A nanobody against the regulatory protein RecX

The starting design is a nanobody of 122 residues with no settled position on its target, the regulatory protein RecX from Cytophagales. All structures and binding outcomes here are computed predictions, and none has been measured.

Target sequence: MTDLIIKEALIKYSRYCACREVCATDLKKKILMDKKLQVTSSEVEKIIDQLIDEGFINEERFASAFVNDHFRFNKWGKIKIRYQLRSKGIQEDYIQTALNTIPASDYKELLKELALKKWDKLASEDDIHKKRMKCANYLSSRGFESDLIFSELEKL

Starting nanobody: QVQLAESGGGLVQAGGSLRLSCAASGRTDSLYRMGWFRQAPGKERDFVAGIYWDDDSTYYADSVKGRFTITRDNYKNTLYLQMDSLKPEDTAVYYCKGREPRGQPLRRINVWGQGTLVTVSS

Predicted starting complex, target first:
């Protein structure tokens, strides 16, 4: 009975993983909430172990995909991306390797683009120091490094 | 800390058999799951078979199911892989892997052996 439930779960969630990159932490939560399977915490660990072993879960691939997506589409800086990957339990060397795939020029260009867009939206702010601080706070909240932020804001 | 040492690799004719061994030493009472992986030349490391240390439940890759058998000896802290009906595509370096449980959000600790070469000639 337990073996049949684990086999059913492996079929279902290997198909789920075939279409997307997932991390173990997020998928454990999803499987635990599956009311049809009603698996125990111990059974979920076995399911996750097998999905990792078969390569359906690959946290190095997950980190790479996560970095690409959140940099390219969500426009996050590296500080925010790193924090999110750490909270998902991704090992540090996978995080660093994934972040290193962002070309330095692309990273600076995104920061410049976001700084200019925010600056233009604050056109009604007459105090230049307040305007810079509002831009810096915005860019910091998106996860960019303060030295890079102020270097870009000095140009405005 | 657990250390793993594989043995039993070699050259064998297609259709033949080999038995791989993986001796575990150190804090073996902390092991959770063990398994065999293989890496063919120019390819990624692939899962072959796994076993849970507490209840001996086993899992196999589809490519080896019915031909390979994973077992263990609790007294010797040794993992075995019996490989029957070997094919040239089974040629690879075979690695033993051990996994210790860690609570979330901690990373799982993986331990690997050095590998043993299996060559299956046609």
């Amino acid at each position: 009975m337990t073996d049949l439930i684990i086999k059913e779960a492996l079929i279902k969630y290997s198909r789920y993983c075939a279409c997307r990159e997932v991390c173990a932490t997020d998928l454990k939560k999803k499987i635990l909430m599956d009311k049809k399977l009603q698996v125990t915490s111990s059974e979920v660990e076995k399911i996750i172990d097998q999905l990792i072993d078969e390569g359906f879960i690959n946290e190095e691939r997950f980190a790479s995909a996560f970095v690409n997506d959140h940099f390219r589409f969500n426009k996050w800086g590296k500080i925010k991306i790193r924090y999110q990957l750490r909270s998902k339990g991704i090992q540090e060397d996978y995080i660093q390797t994934a972040l290193n795939t962002i070309p330095a020029s692309d990273y600076k260009e995104l920061l410049k683009e976001l700084a200019l867009k925010k600056w233009d939206k604050l056109a009604s702010e007459d105090d230049i120091h307040k305007k810079r601080m509002k831009c810096a706070n915005y860019l910091s909240s998106r996860g960019f490094e303060s030295d890079l932020i102020f270097s870009e804001l000095e140009k405005l | 800390q657990v250390q793993l040492a594989e043995s039993g690799g070699g050259l064998v004719q297609a259709g033949g058999s080999l038995r791989l061994s993986c001796a575990a030493s150190g804090r073996t009472d902390s092991l959770y799951r063990m398994g065999w992986f293989r890496q063919a030349p120019g390819k990624e490391r692939d899962f072959v078979a796994g076993i849970y240390w507490d209840d001996d439940s086993t899992y196999y890759a589809d490519s080896v199911k019915g031909r390979f058998t994973i077992t263990r000896d609790n007294y010797k802290n040794t993992l075995y892989l019996q490989m029957d009906s070997l094919k040239p595509e089974d040629t690879a370096v075979y690695y033993c892997k051990g996994r210790e449980p860690r609570g979330q959000p901690l990373r799982r600790i993986n331990v690997w052996g050095q590998g043993t070469l299996v060559t299956v000639s046609s």

Residues are numbered sequentially along each chain, not by an antibody scheme. Every mutation is in the nanobody, and each variant is built on and compared with the template, the best design so far.

In the presence of Arg33Glu, predicted binding appears diminished. The mutation reverses a charge in CDR1, the first binding loop. Neither design docks reliably, so contacts cannot explain the loss, and the template stands.

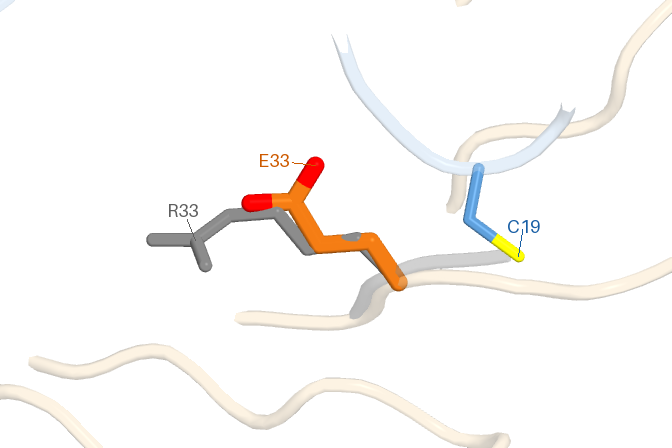
Arg33Glu near target Cys19, with the old binder overlaid on the new pose and, as in all close-ups, the old side chain gray, the new one orange and target residues blue. Throughout, dashed lines are the polar contacts of just the one model drawn; some don't hold up in repeat predictions, and the text doesn't count them.

On this prediction, Tyr59Asn would make binding about the same. The CDR2 tyrosine has no defined partner in the undocked template, and the smaller asparagine only grazes target Gln50. The mutation is not kept.

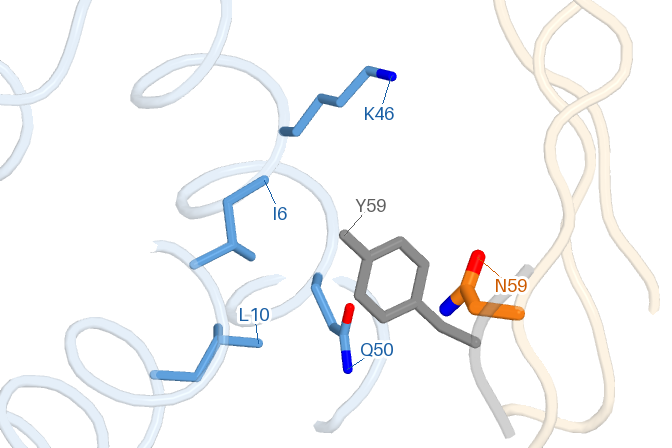
Tyr59Asn with target Ile6, Leu10, Lys46 and Gln50.

The variant with Tyr32Arg and Pro101Ser has higher predicted affinity than the template. The nanobody now takes a defined position, with its new CDR1 arginine forming salt bridges to Glu45 and Asp49 on a target helix. Ser101, in CDR3, makes no lasting contact. A positive charge suits this acidic patch, but removing a proline may also reshape CDR3, so the credit cannot be assigned. Both mutations enter the template.

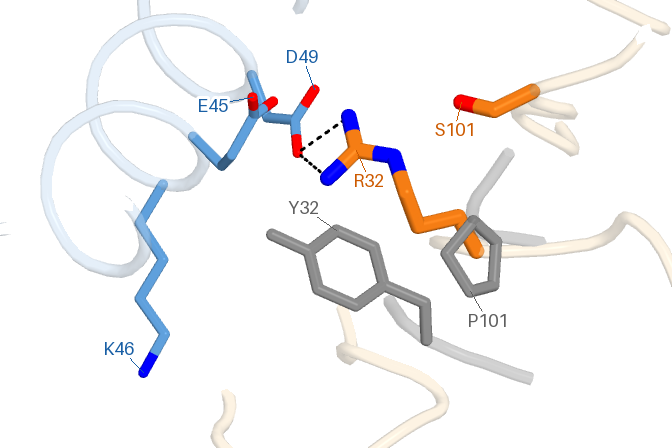
Tyr32Arg and Pro101Ser with target Glu45, Lys46 and Asp49.

If we introduce Tyr59Asn, Arg99Lys and Asn110Glu, we expect steady binding. Asn59 hydrogen-bonds to target Gln50, against which the tyrosine rests. In CDR3, Lys99 keeps the arginine's salt bridges to target Asp49 and Asp53, trading contact with target Ile52 for a hydrogen bond to the Asp49 backbone. Glu110 preserves hydrogen bonds to target Gln91 and Tyr94. Nanobody Arg33 and Phe47 lose hold of target Gln50. Gains and losses seem to cancel, and the template stays.

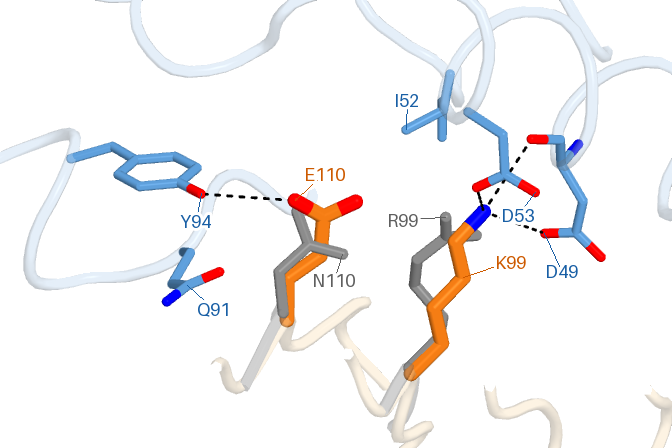
Arg99Lys and Asn110Glu with target Asp49, Ile52, Asp53, Gln91 and Tyr94.

Our calculations indicate that Arg32Tyr, Leu106Pro and Arg108Gln together disfavor complex formation. Tyr32 gives up the bridges to target Glu45 and Asp49 and only brushes the latter. In CDR3, Pro106 loses a faint contact with target Gly89, and Gln108 loses the arginine's bridge to target Glu45 and contact with Ala24. The pose shifts, and a new bridge from nanobody Arg33 to target Asp49 evidently does not compensate. Removing both positive charges from an acidic surface is a plausible cause, and the variant is dropped.

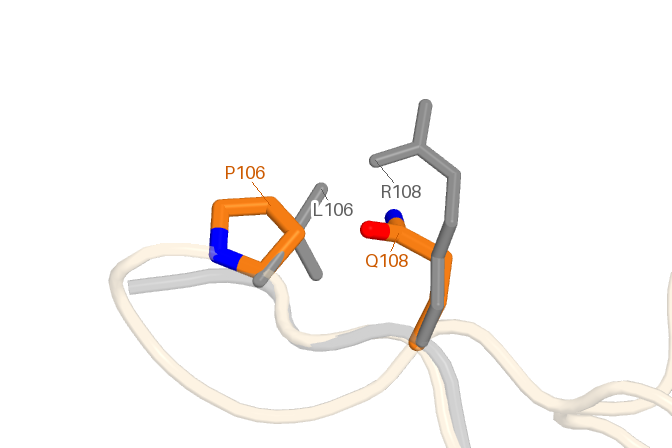
Leu106Pro and Arg108Gln, with the old binder overlaid on the new pose.

According to the prediction, the variant with Asp55Ser, Ser57Arg and Ile109Leu binds far worse than the template. In the template, CDR2 holds target Lys46 through a salt bridge from Asp55 and a hydrogen bond from Ser57, while Ile109 in CDR3 lies against target Gln91. The variant has no reliable placement and is discarded. Removing the lysine's counter-charge and setting an arginine beside it probably turns attraction into repulsion.

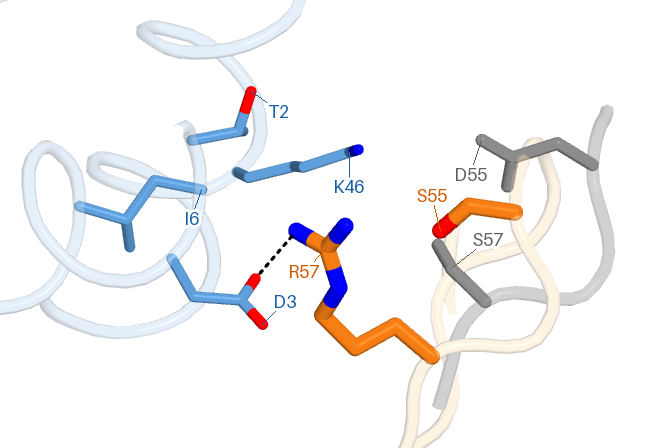
Asp55Ser and Ser57Arg with target Thr2, Asp3, Ile6 and Lys46.

In the presence of Arg99Gly, Arg108Leu and Asn110Arg, predicted binding appears largely unaffected. Gly99 loses the bridges to target Asp49 and Asp53, and Leu108 exchanges the bridge to target Glu45 for nonpolar contact with Ile52. Arg110 leaves target Gln91 and Tyr94 to pair with Asp93. As the pose shifts, nanobody Arg32 loses its bridges, but Arg33 gains one to target Asp49 and Tyr59 hydrogen-bonds to target Asp53. The new contacts apparently offset the old, and the template is retained.

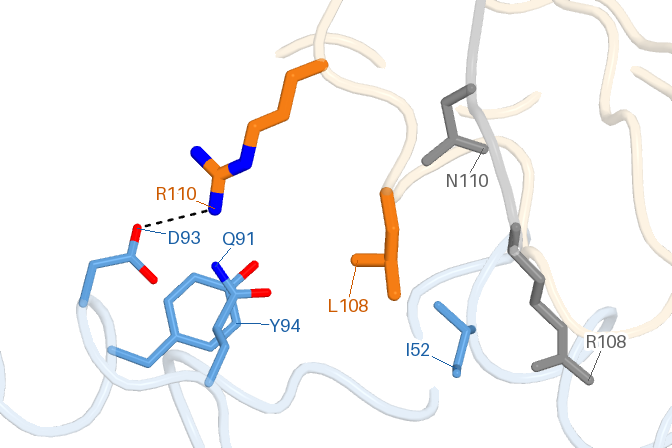
Arg108Leu and Asn110Arg with target Ile52, Gln91, Asp93 and Tyr94, the old binder overlaid on the new pose.

On this prediction, Pro105Val, Arg108Gln and Ile109Tyr would make binding weaker. Val105 loses the proline's light touch on target Arg86 and Ser87, while Tyr109 rests on target Gln91 as isoleucine does. Gln108 removes a positive charge from near target Lys28 but forfeits the bridge to Glu45. That unreplaced bridge may account for the loss, as may a change in loop shape. None of these mutations is kept.

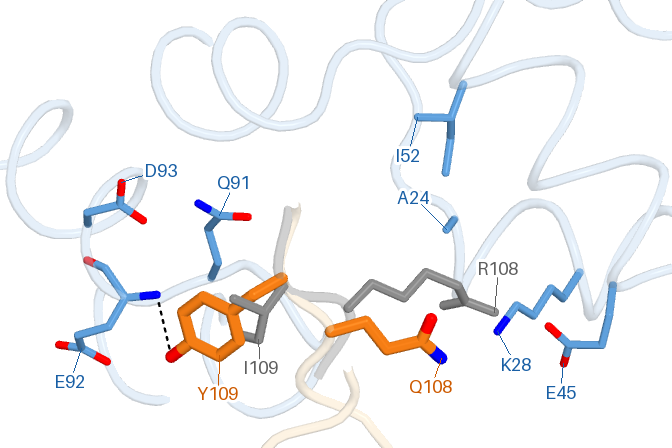
Arg108Gln and Ile109Tyr with target Ala24, Lys28, Glu45 and Gln91.

The Trp53Ile variant has higher predicted affinity than the template. Neither side chain at this CDR2 position makes sustained contact with the target, so the effect is presumably indirect, perhaps through the shape of the loop. Framework Phe47 gains contact with target Glu54, while nanobody Arg32 loses its bridges and Arg99 leaves target Ile52. These changes do not readily explain the gain. Ile53 joins the template.

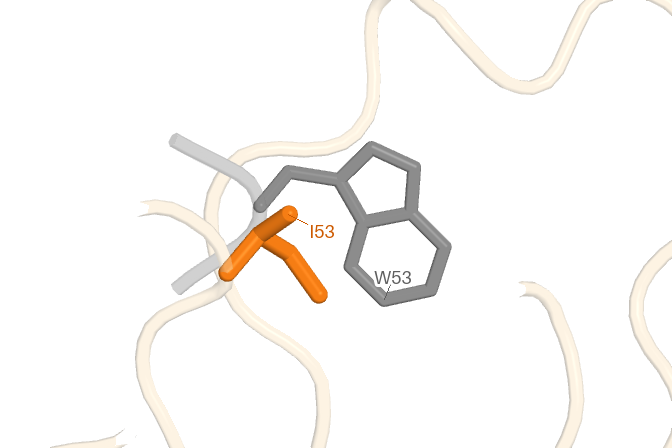
Trp53Ile in the nanobody.

If we introduce Pro105Gly, we expect much looser binding. Neither residue holds the target, yet nanobody Arg33 loses its hydrogen bond to target Gln50, and nanobody Phe47 comes away from target Gln50 and Glu54. Proline restricts the backbone more than glycine or the valine tried earlier, so it may support the interface by shaping CDR3. The proline stays.

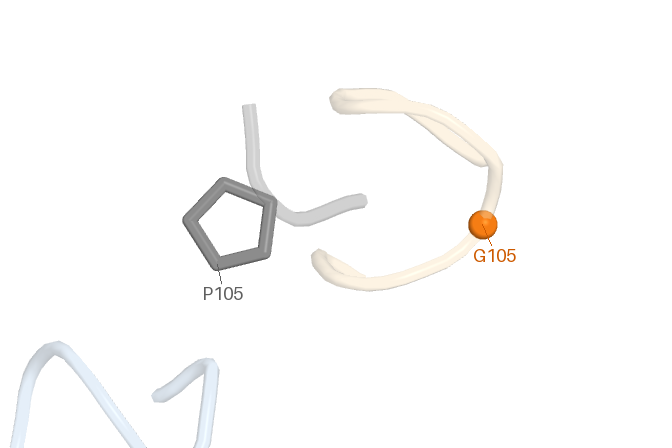
Pro105Gly, with the old binder overlaid on the new pose.

Our calculations indicate that Asp29Ser and Gln104Ser together strongly disfavor complex formation. Neither Asp29 in CDR1 nor Gln104 in CDR3 has a steady partner on the target, yet the variant no longer docks convincingly. The contacts offer no explanation, and both original residues remain.

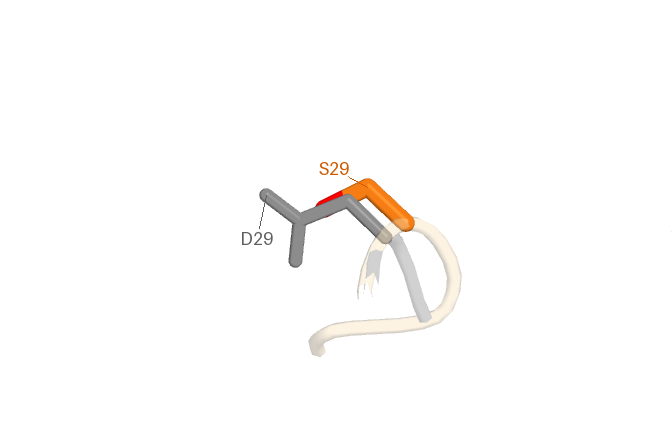
Asp29Ser in the nanobody.

According to the prediction, the variant with Asp56Gly and Arg99Gln binds about as well as the template. Position 56 in CDR2 stays clear of the target, and Gln99 reduces a salt bridge with target Asp49 to a glancing contact. Nanobody Arg32, Arg33 and Tyr52 take up that aspartate instead, although Arg33 and Phe47 lose their contacts with target Gln50. The charge at position 99 seems dispensable when neighbors can stand in. The template is unchanged.

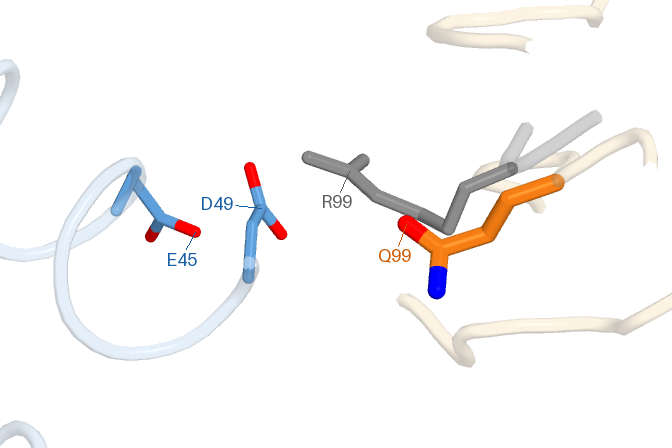
Arg99Gln with target Glu45 and Asp49.

In the presence of Arg33Lys, Arg107Ala and Arg108Lys, predicted binding appears diminished. Lys33 keeps a bridge to target Asp53 but loses the arginine's contacts with Asp49 and Gln50. Ala107 gives up a hydrogen bond to the backbone of target Arg86. Lys108 still bridges target Glu45 and Asp49 but no longer lies against Ile48, and the pose shifts. Since the salt bridges survive, arginine's broad, flat end group probably offers packing and hydrogen bonds beyond its charge. The arginines are retained.

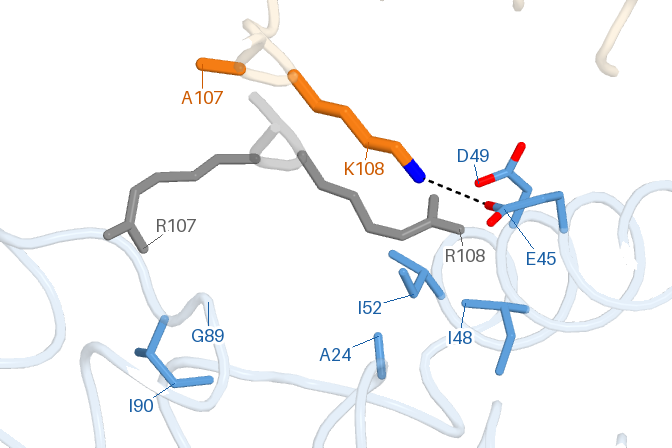
Arg107Ala and Arg108Lys with target Glu45, Ile48, Asp49 and Ile52.

On this prediction, Arg99Trp and Arg108Phe would make binding much weaker. The bridges from nanobody Arg99 to target Asp49, and from Arg108 to target Glu45 and Asp49, are removed, and no dependable pose remains. An earlier variant tolerates glycine and leucine at these positions, with an added arginine at 110, so aromatic bulk may matter as well as lost charge. The variant is set aside.

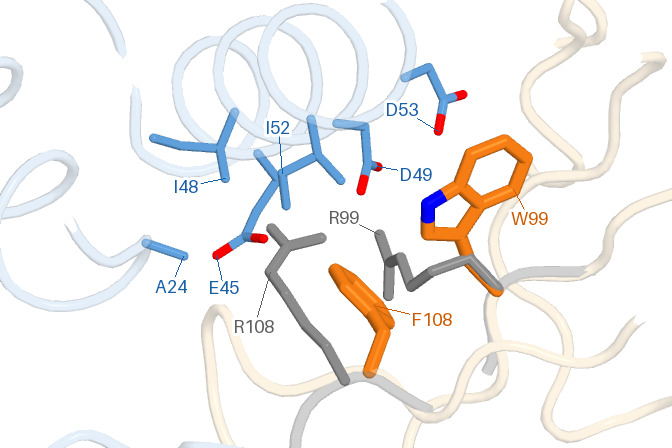
Arg99Trp and Arg108Phe, overlaid on the earlier pose, with target Glu45, Ile48, Asp49 and Asp53.

The variant with Arg32Tyr, Arg99Gln and Ile109Glu has higher predicted affinity than the template. Arg32 has no steady partner in this template, whereas the restored tyrosine lies against target Asp49 and hydrogen-bonds to it. Gln99 merely skims that aspartate, and Glu109 loses a faint contact with target Gln91. In a shifted pose, nanobody Arg33 and Tyr52 also bond to target Asp49, and Tyr59 to target Asp53, while contacts with target Gln50 and Ile48 are lost. Unlike the earlier Arg32Tyr variant, this one keeps Arg108, which may explain the difference, though no mutation is isolated. All three are carried forward.

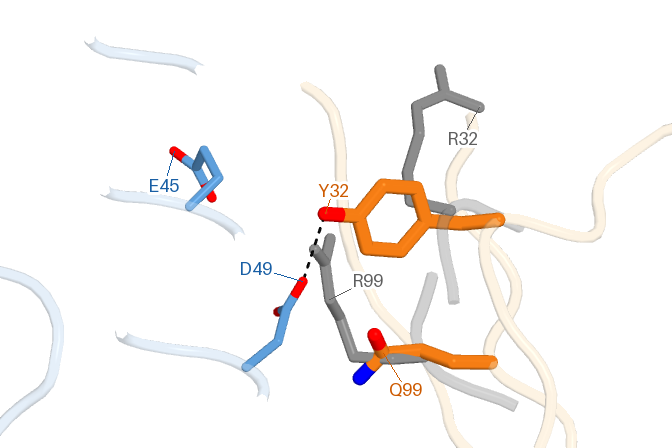
Arg32Tyr and Arg99Gln with target Glu45 and Asp49.

If we introduce Tyr32His, Arg33Asn and Tyr59His, we expect much looser binding. In the template, these residues grip target Asp49, Gln50 and Asp53, and the variant has no settled position. Asparagine cannot form salt bridges, and histidine probably lacks the reach of the tyrosine hydroxyl. The template stands.

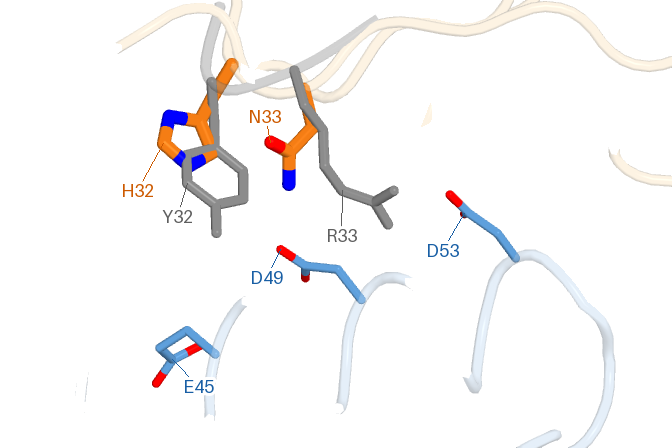
Tyr32His and Arg33Asn, overlaid on the earlier pose, with target Glu45, Asp49 and Asp53.

Our calculations indicate that Arg33Pro, Ser57Ala and Tyr59His together strongly disfavor complex formation. Proline removes the bridges to target Asp49 and Asp53, alanine the hydroxyl that binds target Lys46, and histidine the phenol that meets target Gln50 and Asp53. Docking becomes unreliable, and the variant is dropped. Position 33 is a likely contributor, since every replacement of its arginine accompanies weaker predicted binding.

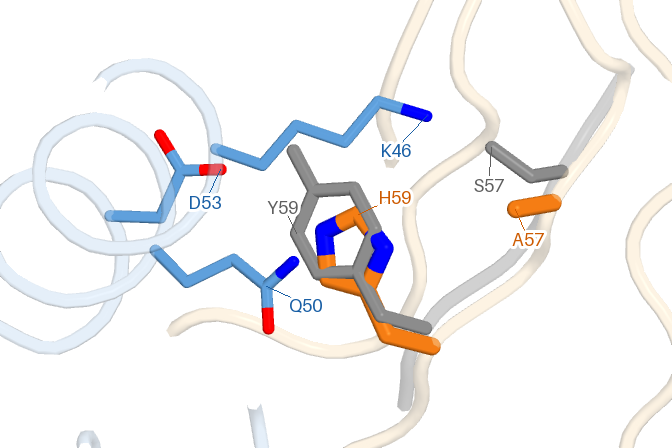
Ser57Ala and Tyr59His, overlaid on the earlier pose, with target Lys46, Gln50 and Asp53.

The best design overall carries Trp53Ile, Arg99Gln, Pro101Ser and Ile109Glu, with position 32 returned to tyrosine. Its predicted binding is far better than that of the starting design, although the modelled interface is only moderately certain.

Final nanobody: QVQLAESGGGLVQAGGSLRLSCAASGRTDSLYRMGWFRQAPGKERDFVAGIYIDDDSTYYADSVKGRFTITRDNYKNTLYLQMDSLKPEDTAVYYCKGQESRGQPLRRENVWGQGTLVTVSS

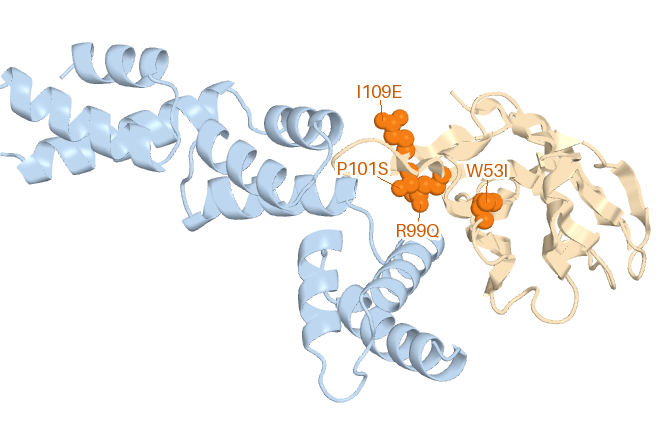
The final complex, with the target pale blue, the nanobody pale orange and side chains that differ from the start as orange spheres.

The predictions favor a binder that matches the charges along the target's helical face from Glu45 to Glu54. The target's acids call for positive side chains: nanobody Arg33 bridges target Asp49 and Asp53, Arg108 bridges target Glu45 and Asp49, and Lys97 pairs with target Asp53. Nanobody Tyr32, Tyr52 and Tyr59 add packing and hydrogen bonds at those aspartates, while framework Phe37 and Phe47 cover the Asp53 end of the target site. Target Lys46 calls for an acid and a small hydroxyl, supplied by nanobody Asp55 and Ser57.

The predictions also favor isoleucine over tryptophan at nanobody position 53, and proline at 105, though neither holds the target directly. Position 99 can do without its charge. The changes to avoid, mostly inferred from combined mutations, are replacing nanobody Arg33, removing Arg108 without compensating contacts, placing bulky aromatics at 99 and 108, facing target Lys46 with a positive charge, and assuming that loop residues without target contacts are free to change.